Designing a nanobody against a SnoaL-like protein

A protein surface that mixes hydrophobic side chains, exposed backbone and charged groups poses a chemical problem: a binder must displace water from the oily parts while leaving the polar parts with suitable partners. The SnoaL-like domain-containing protein from Mesorhizobium presents such a site, built mostly from helices. All structures and binding outcomes described here are computed predictions, not measurements.

Target sequence: MGSLDIAKEGYEAFSRGDMAKFMALCDDDIEWIYYGSVPWAGSFRGQGEVMRFFGILAGAVEIRAFGPDEFIVSEDDVAVTGRTSAQIRSSGAPYENRWAHFMKMRNGKLARFIGYDTTPLTA

Starting nanobody: QVQLVESGGGLVQPGGRLRLSCAASGFTFFIFLMQWYRQSPGTERELVAAINLVFDETDYGDSVKGRFTISRDNAKTTVYLEMNSLKPEDTATYYCSADSLFRRYWGRGTQVTVSS

Computed backbone of the complex, before any changes:
Amino acid sequence: MGSLDIAKEGYEAFSRGDMAKFMALCDDDIEWIYYGSVPWAGSFRGQGEVMRFFGILAGAVEIRAFGPDEFIVSEDDVAVTGRTSAQIRSSGAPYENRWAHFMKMRNGKLARFIGYDTTPLTA
Amino acid sequence: QVQLVESGGGLVQPGGRLRLSCAASGFTFFIFLMQWYRQSPGTERELVAAINLVFDETDYGDSVKGRFTISRDNAKTTVYLEMNSLKPEDTATYYCSADSLFRRYWGRGTQVTVSS
Repeated sequence: MGSLDIAKEGYEAFSRGDMAKFMALCDDDIEWIYYGSVPWAGSFRGQGEVMRFFGILAGAVEIRAFGPDEFIVSEDDVAVTGRTSAQIRSSGAPYENRWAHFMKMRNGKLARFIGYDTTPLTA
Repeated sequence: QVQLVESGGGLVQPGGRLRLSCAASGFTFFIFLMQWYRQSPGTERELVAAINLVFDETDYGDSVKGRFTISRDNAKTTVYLEMNSLKPEDTATYYCSADSLFRRYWGRGTQVTVSS
């Protein structure tokens, strides 16, 4: 399975809530780094901490639409741009975000994920 | 089919206690949050308690802090609301909610009445 296929399958599993499948695509010692003025920003090491990232995200927003727009692939590296429409749980207000994700594959698994969100959200 | 079933409601005197249960079934995707809401006639639903199922952190509405406790079973299929020091203003229909990040599901509710 090529790097693009792993990345696409990850987004598909996430979008259907199949977190077991998503984590199976990740290296056991995955490095997950997220930037932005958002509650889910931080550094997360290993699959348990990545689940914590998703728990923080789920506590802050309810996603209405999510998906990648463009993929750029070079061997083991995948860069992706995309969009998220969500509702902020605390206020009910809309949250519209454009993001970029950078993934490094190793041994057929996602070994490093770096994400950037452009829209600020304070809890 | 996804289903949330609340139980444990009833009539109780002021100062009494009740334990509500919400059993979740039919979910084929991960549930990140489970919550209790309540609603009295003529009002909007208000958050009572929430538990994040990833790291067991809890949150409470201001009017119930210190009196109510949300918890879950080891299998993560049932959440509970332990209600102590009940007051007449706690009278409401209590609803369970489950959130998958992309969708929110609701139970049918269970009535709690606090009255002499």

Residues are numbered sequentially along each chain, without an antibody numbering scheme. At the start, the binder's CDR1 loop lies against target G17, M19 and the helix running from M51 to A58. CDR2 meets that helix around G55, and CDR3 reaches target F14, I63 and R89. Each candidate is made from the best design so far and compared with it, and every replacement is in the binder.

1. The first candidate combines T58→I, S100→T and R104→T. Neither T58 nor S100 has a lasting contact, while R104 sits near target R89, another positive charge. It ranks far lower, and the starting design stays. No reliable pose emerges, so contacts cannot explain the loss.

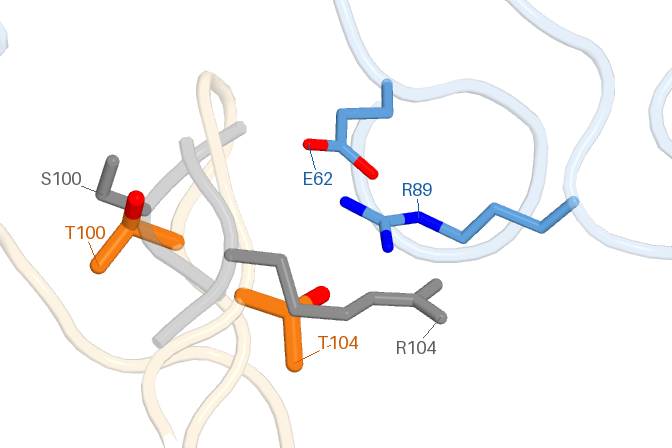
R104→T and S100→T near target E62 and R89, with old side chains gray, new ones orange and target residues blue. Only one of the repeated predictions is pictured each time, with dashes for its possible hydrogen bonds; the description keeps to bonds found in a majority of the models.

2. Next come F55→L in CDR2 and D99→L and R103→K in CDR3. F55 rests on target G55 and I56, D99 forms a salt bridge with target R89, and R103 grazes target E62. The modelled interface improves, and all three replacements are carried forward. L55 keeps the ring's partners and adds target R52, L99 only brushes target E62 and R89, and K103 behaves as the arginine did. Binder L33 also gains target A58. Leucine may fit the helix better than a rigid ring, but the effects cannot be separated. The salt bridge is evidently dispensable in this combination.

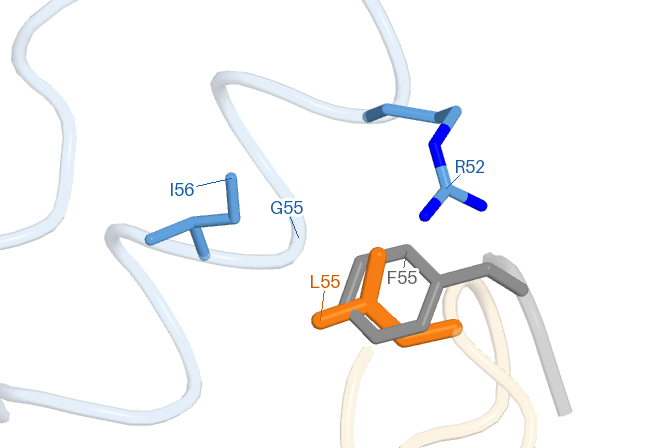
F55→L beside target R52, G55 and I56.

3. F29→S replaces a CDR1 ring that lies against target G17. The candidate ranks higher and becomes the best design so far. S29 hydrogen-bonds to the backbone of target R16, while binder F102 loses a contact with target F66. A small polar side chain probably suits the exposed backbone at this helix end better than a large hydrophobic one.

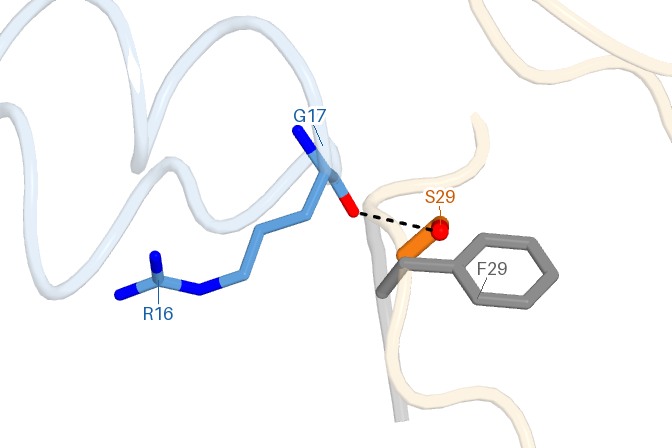
F29→S beside target R16 and G17.

4. F30→S is paired with K103→R. In CDR1, F30 covers target M19 and M51 and makes a backbone-to-backbone hydrogen bond with target G17; K103 skims target E62. This candidate ranks lower and is set aside. S30 keeps the hydrogen bond and M19 but loses M51, and R103 remains peripheral. Flexible methionines pack well against aromatic rings, so reduced coverage is a plausible cause, though F30→S is not tested alone.

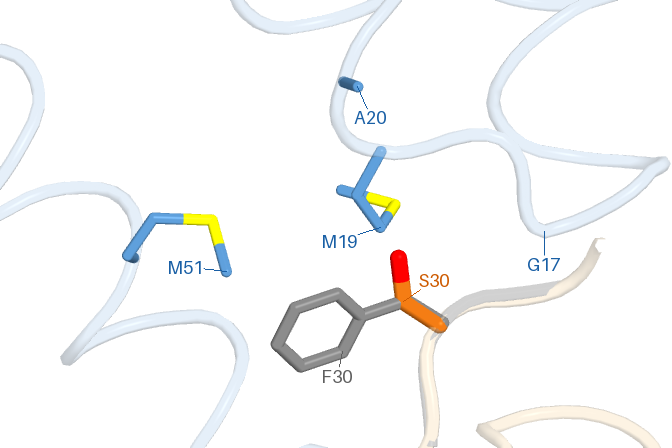
F30→S with target G17, M19, A20 and M51.

5. This candidate carries F30→L, L33→N and L99→D. F30 spans target G17, M19 and M51, L33 in CDR1 lies on target A58 and G59, and L99 just reaches target R89. The modelled interface deteriorates sharply. L30 retains only M19, N33 hydrogen-bonds to the backbone of A58, and D99 restores the salt bridge to R89. Polar groups must shed water to pair up, so the new bonds may repay too little of the lost packing and backbone contact.

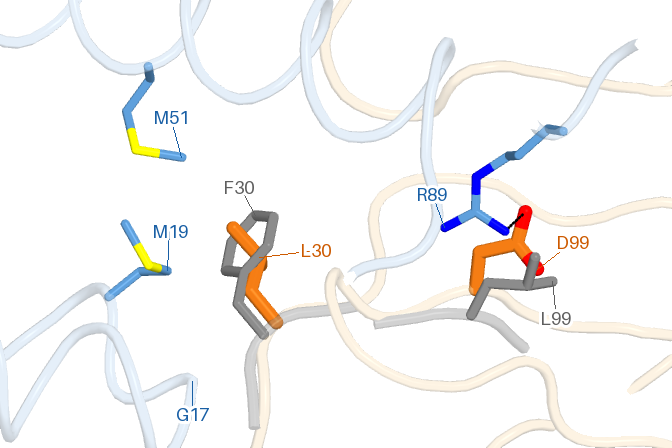
F30→L and L99→D with target G17, M19, M51 and R89.

6. L55→W and S100→W introduce two tryptophans. L55 sits against target R52, G55 and I56, and the backbone of S100 now hydrogen-bonds to target R89. The candidate ranks much lower and cannot be placed on the target with confidence. Crowding by either large ring is possible, but there are no contacts to confirm it.

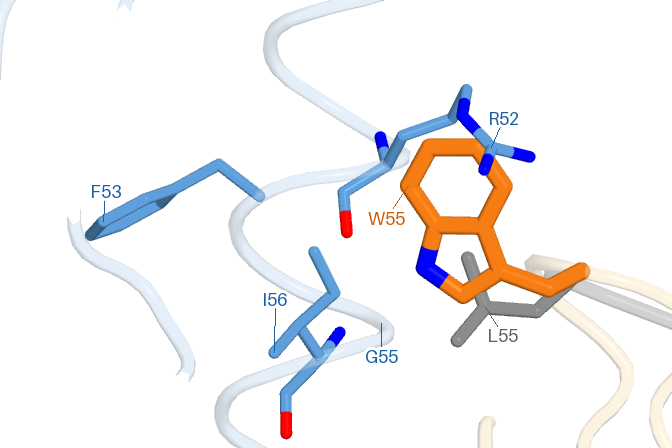
L55→W, laid onto the earlier design's pose, with target R52, F53, G55 and I56.

7. F30→V, S100→K and L101→N come together. F30 covers the target methionines, and S100 bonds to target R89. L101 in CDR3 nestles among target F14, L57, A58 and I63, pairing its backbone with that of I63. The result ranks far lower, with no dependable pose. Placing a polar amide in that hydrophobic pocket could be costly, although the other replacements may contribute.

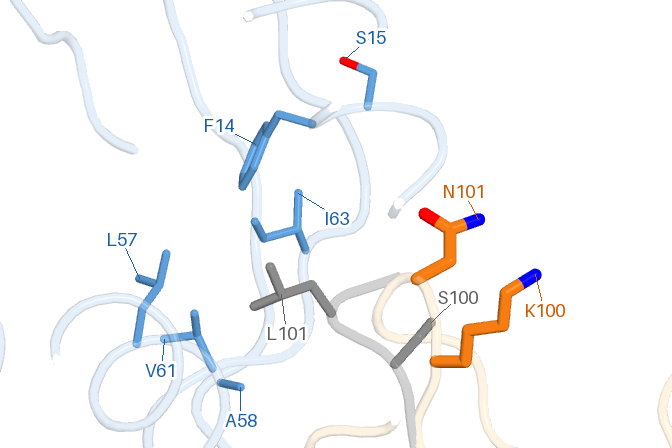
L101→N and S100→K, laid onto the earlier design's pose, with target F14, S15, L57, A58, V61 and I63.

8. L101→F alone changes the residue in the pocket formed by target F14, L57, A58 and I63. The modelled interface deteriorates. F101 keeps all those contacts, including the backbone bond, and adds target F54, so the contacts do not explain the decline. The ring may be too large or too flat to sit comfortably: touching more residues need not mean fitting better.

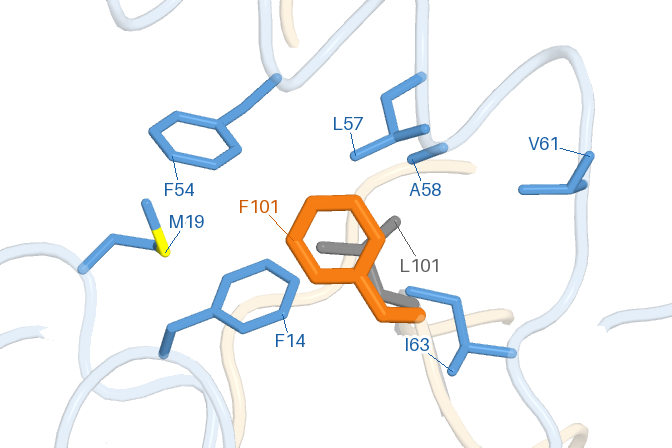
L101→F among target F14, M19, F54, L57, A58, V61 and I63.

9. F32→M, N52→Q and L55→P all face the same target helix. F32 in CDR1 contacts target M19, M51, F54, G55 and A58; N52 in CDR2 hydrogen-bonds to the backbone of G55; and L55 lies on target R52, G55 and I56. This combination ranks much lower. M32 loses G55, Q52 touches it without the bond, and P55 keeps only R52. Binder S29 and F30 lose their hydrogen bonds and L33 leaves target A58, though L99 settles against target R89. Such widespread changes suggest that both CDR1 and CDR2 sit less snugly.

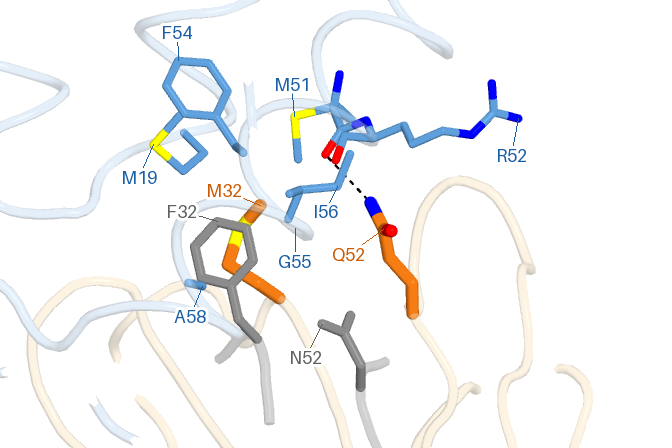
F32→M and N52→Q with target M19, M51, R52, F54, G55, I56 and A58.

10. V54→L and L55→D alter neighbors in CDR2. V54 rests on target M51 and G55, and L55 on target R52, G55 and I56. The candidate ranks far lower, and its pose is uncertain. Extra bulk at 54, a charge against the helix at 55, or both could be responsible.

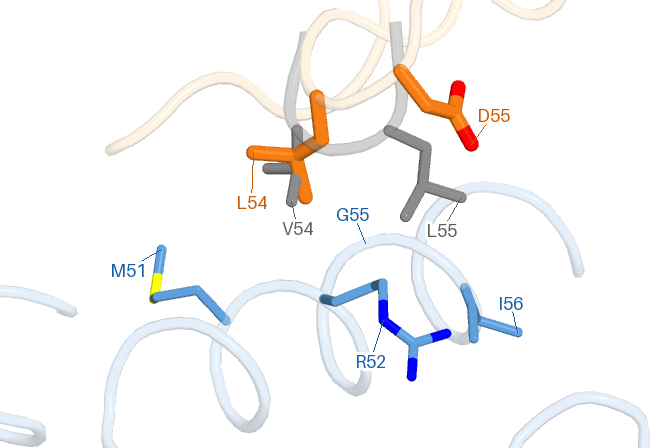
V54→L and L55→D beside target M51, R52, G55 and I56.

11. N52→S shortens the side chain that hydrogen-bonds to the backbone of target G55. The modelled interface deteriorates greatly. S52 makes no persistent contact and binder V54 loses G55, although L99 gains target R89. Glycine leaves the helix backbone accessible, and asparagine seems to have the length and geometry to use it. Serine apparently falls short, while the longer glutamine in candidate 9 also misses the bond.

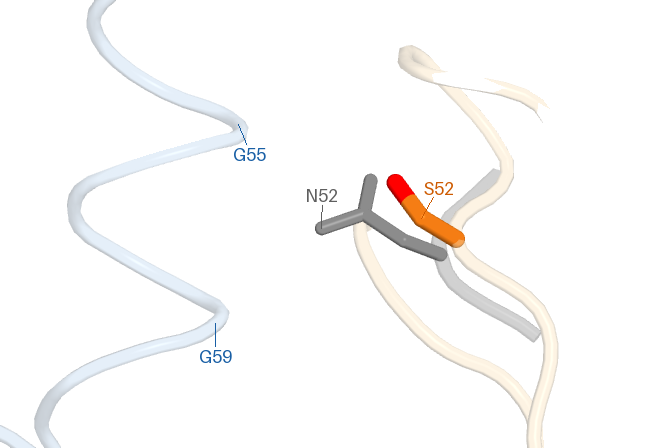
N52→S near target G55 and G59.

12. Here the replacements are S29→H, F30→Q and N52→Y. The old residues hydrogen-bond to the target backbone at R16, G17 and G55, respectively, and F30 also covers the methionines. The candidate ranks far lower. H29 touches target G17, Q30 target M19 and M51, and Y52 target G59, but none of those bonds survives. Binder L33 and V54 also lose helix contacts, while L99 gains target R89. Simple contact appears to be a poor substitute for well-aligned hydrogen bonds.

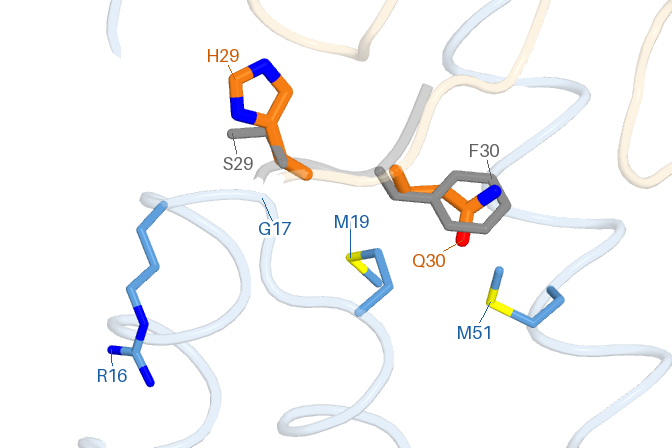
F30→Q and S29→H with target R16, G17, M19 and M51.

13. L55→H, S100→E and K103→Y are tried together. L55 lies along the target helix, S100 bonds through its backbone to target R89, and K103 grazes target E62. The result ranks much lower. With no trustworthy pose, the cause remains open.

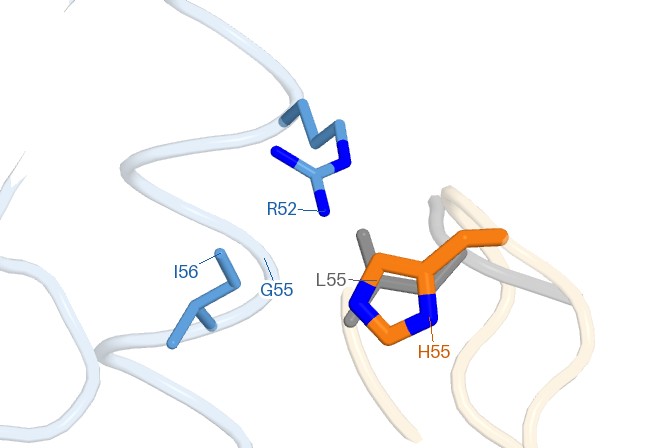
L55→H beside target R52, G55 and I56.

14. S100→G removes the side chain from a residue whose backbone bonds to target R89. The ranking is essentially unchanged, and serine stays. G100 keeps the bond, which needs no side chain. Binder L99 and F102 gain target R89 and F66, respectively, while S29 loses its bond to target R16; these changes may be minor or may cancel.

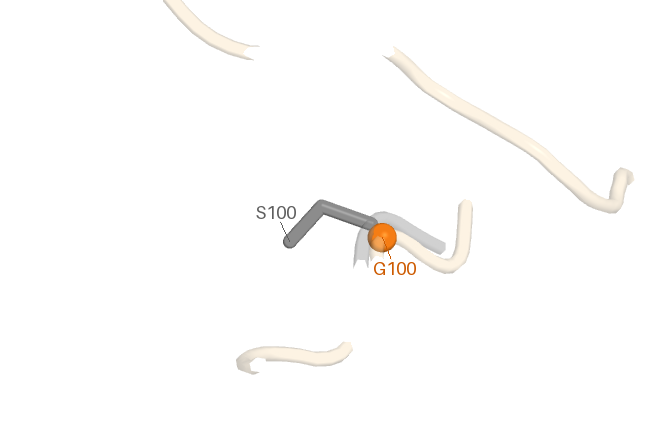
S100→G, with no target residue close enough to be drawn.

15. F30→L is joined by K103→N and R104→A. F30 engages target G17, M19 and M51, K103 skims target E62, and R104 lies near the like charge of target R89. The modelled interface deteriorates. The pose shifts, leaving L30 against G17 without the backbone bond or the methionines, and N103 and A104 with only glancing contacts. Binder N52 picks up target M51 and V54 picks up target M19 and A20, while S29 loses its bond and L33 its helix contacts. Any relief of repulsion seems outweighed by this rearrangement.

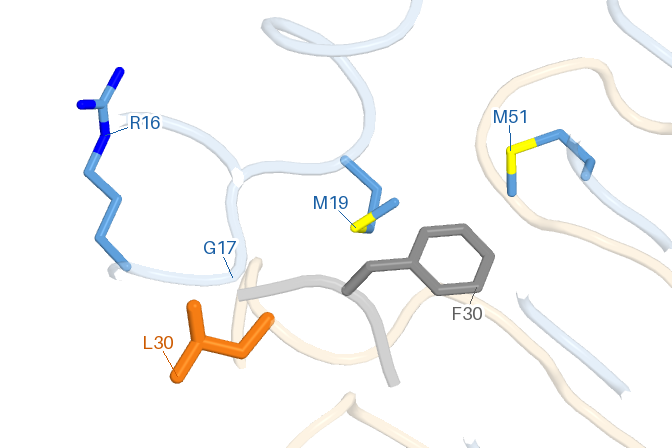
F30→L with target R16, G17, M19 and M51.

16. V54→S puts a hydroxyl where valine rests on target M51 and G55. This candidate ranks far lower. S54 makes only faint contact with target M51, R52 and G55. Valine's branched hydrocarbon probably fills the shallow space beside the glycine, which the smaller, polar serine cannot do.

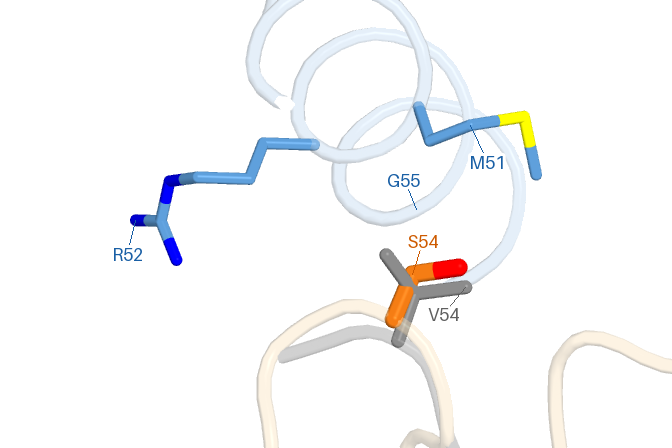
V54→S beside target M51, R52 and G55.

17. K103→N removes a positive charge that just reaches target E62. The candidate ranks about level, and lysine is retained. N103 is equally peripheral, and binder L99 gains target R89. Position 103 appears to matter little, which points to F30→L or R104→A as the source of the loss in candidate 15.

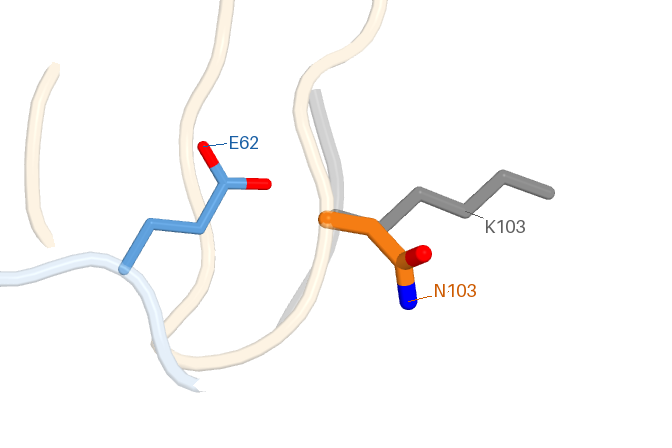
K103→N near target E62.

18. S100→T and R104→T are combined. The backbone of S100 bonds to target R89, and R104 holds a positive charge near that same arginine. The modelled interface improves, and both replacements are kept. T100 preserves the backbone bond, while T104 hydrogen-bonds to target E62 through both backbone and side chain. Binder L99 gains target R89, and L101 loses its packing against target I63 but keeps their backbone bond. Trading repulsion for hydrogen bonds is a likely explanation, although neither replacement is isolated. Candidate 1 contains the same pair, so its loss may reflect T58→I or the different surrounding sequence.

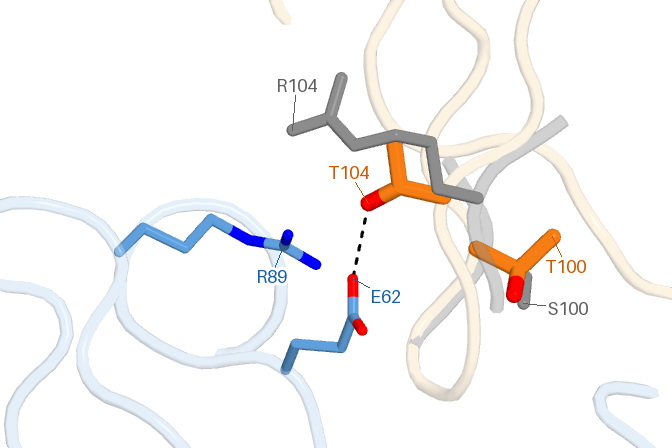
R104→T and S100→T near target E62 and R89.

19. L101→H, F102→V and K103→E change consecutive CDR3 residues. L101 sits among target F14, L57 and A58, F102 covers target F14, S15 and I63, and K103 brushes target E62. The candidate ranks far lower. H101 keeps F14 and the backbone bond to I63, and adds a hydrogen bond to the backbone of F14, but loses L57 and A58. V102 retains only I63, and E103 hardly meets E62. The new bond probably cannot make up for the hydrophobic surface left uncovered.

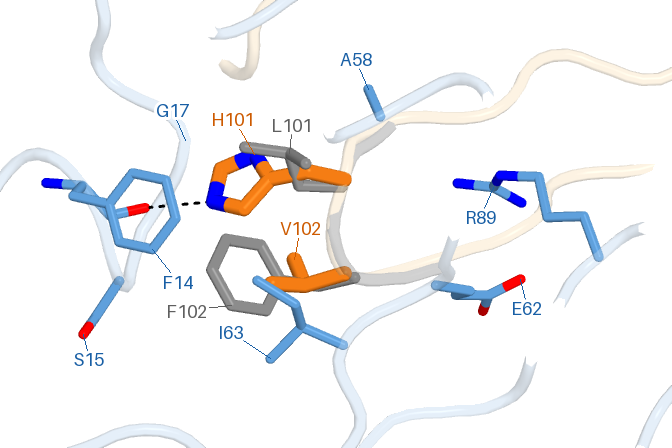
L101→H and F102→V with target F14, S15, G17, A58, E62, I63 and R89.

The best design overall is candidate 18, which carries F29→S, F55→L, D99→L, S100→T, R103→K and R104→T. It ranks far higher than the starting nanobody, and its interface is predicted with confidence.

Final sequence: QVQLVESGGGLVQPGGRLRLSCAASGFTSFIFLMQWYRQSPGTERELVAAINLVLDETDYGDSVKGRFTISRDNAKTTVYLEMNSLKPEDTATYYCSALTLFKTYWGRGTQVTVSS

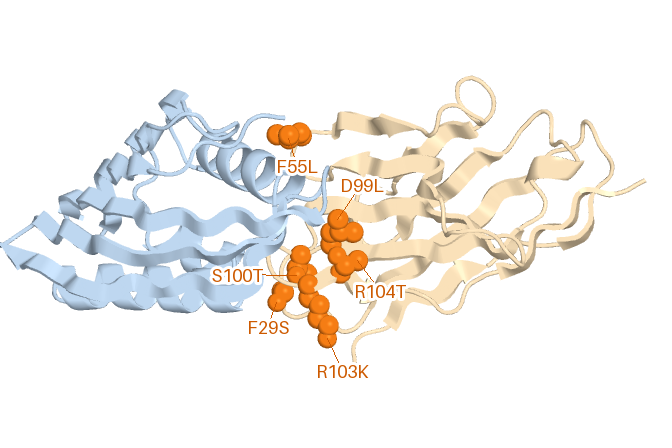
The final complex, with the target pale blue, the binder pale orange and the side chains that differ from the start as orange spheres.

For this target, the predictions favor well-fitted hydrophobic side chains supported by hydrogen bonds to exposed backbone. Binder F30 and F32 cover target M19 and M51, while L33, V54 and L55 lie along the helix around target G55. Binder L101 occupies the pocket beside target F14, with F102 alongside. Single replacements give the clearest preferences: asparagine over serine at 52 to reach the helix backbone, hydrophobic valine over serine at 54, leucine over phenylalanine at 101, and a small polar serine over phenylalanine at 29. The case for aromatic rings at 30, 32 and 102 and leucines at 33 and 55 rests on combined replacements and is less certain.

Near target E62 and R89, the predictions favor neutral residues at binder positions 99, 100 and 104, with a hydroxyl at 104 to pair with E62. Position 100 also tolerates glycine, and 103 accepts lysine or asparagine. The modelled results argue against polar side chains at the hydrophobic contacts, extra bulk at 101, a positive charge beside target R89, and giving up close packing or backbone hydrogen bonds to gain a salt bridge.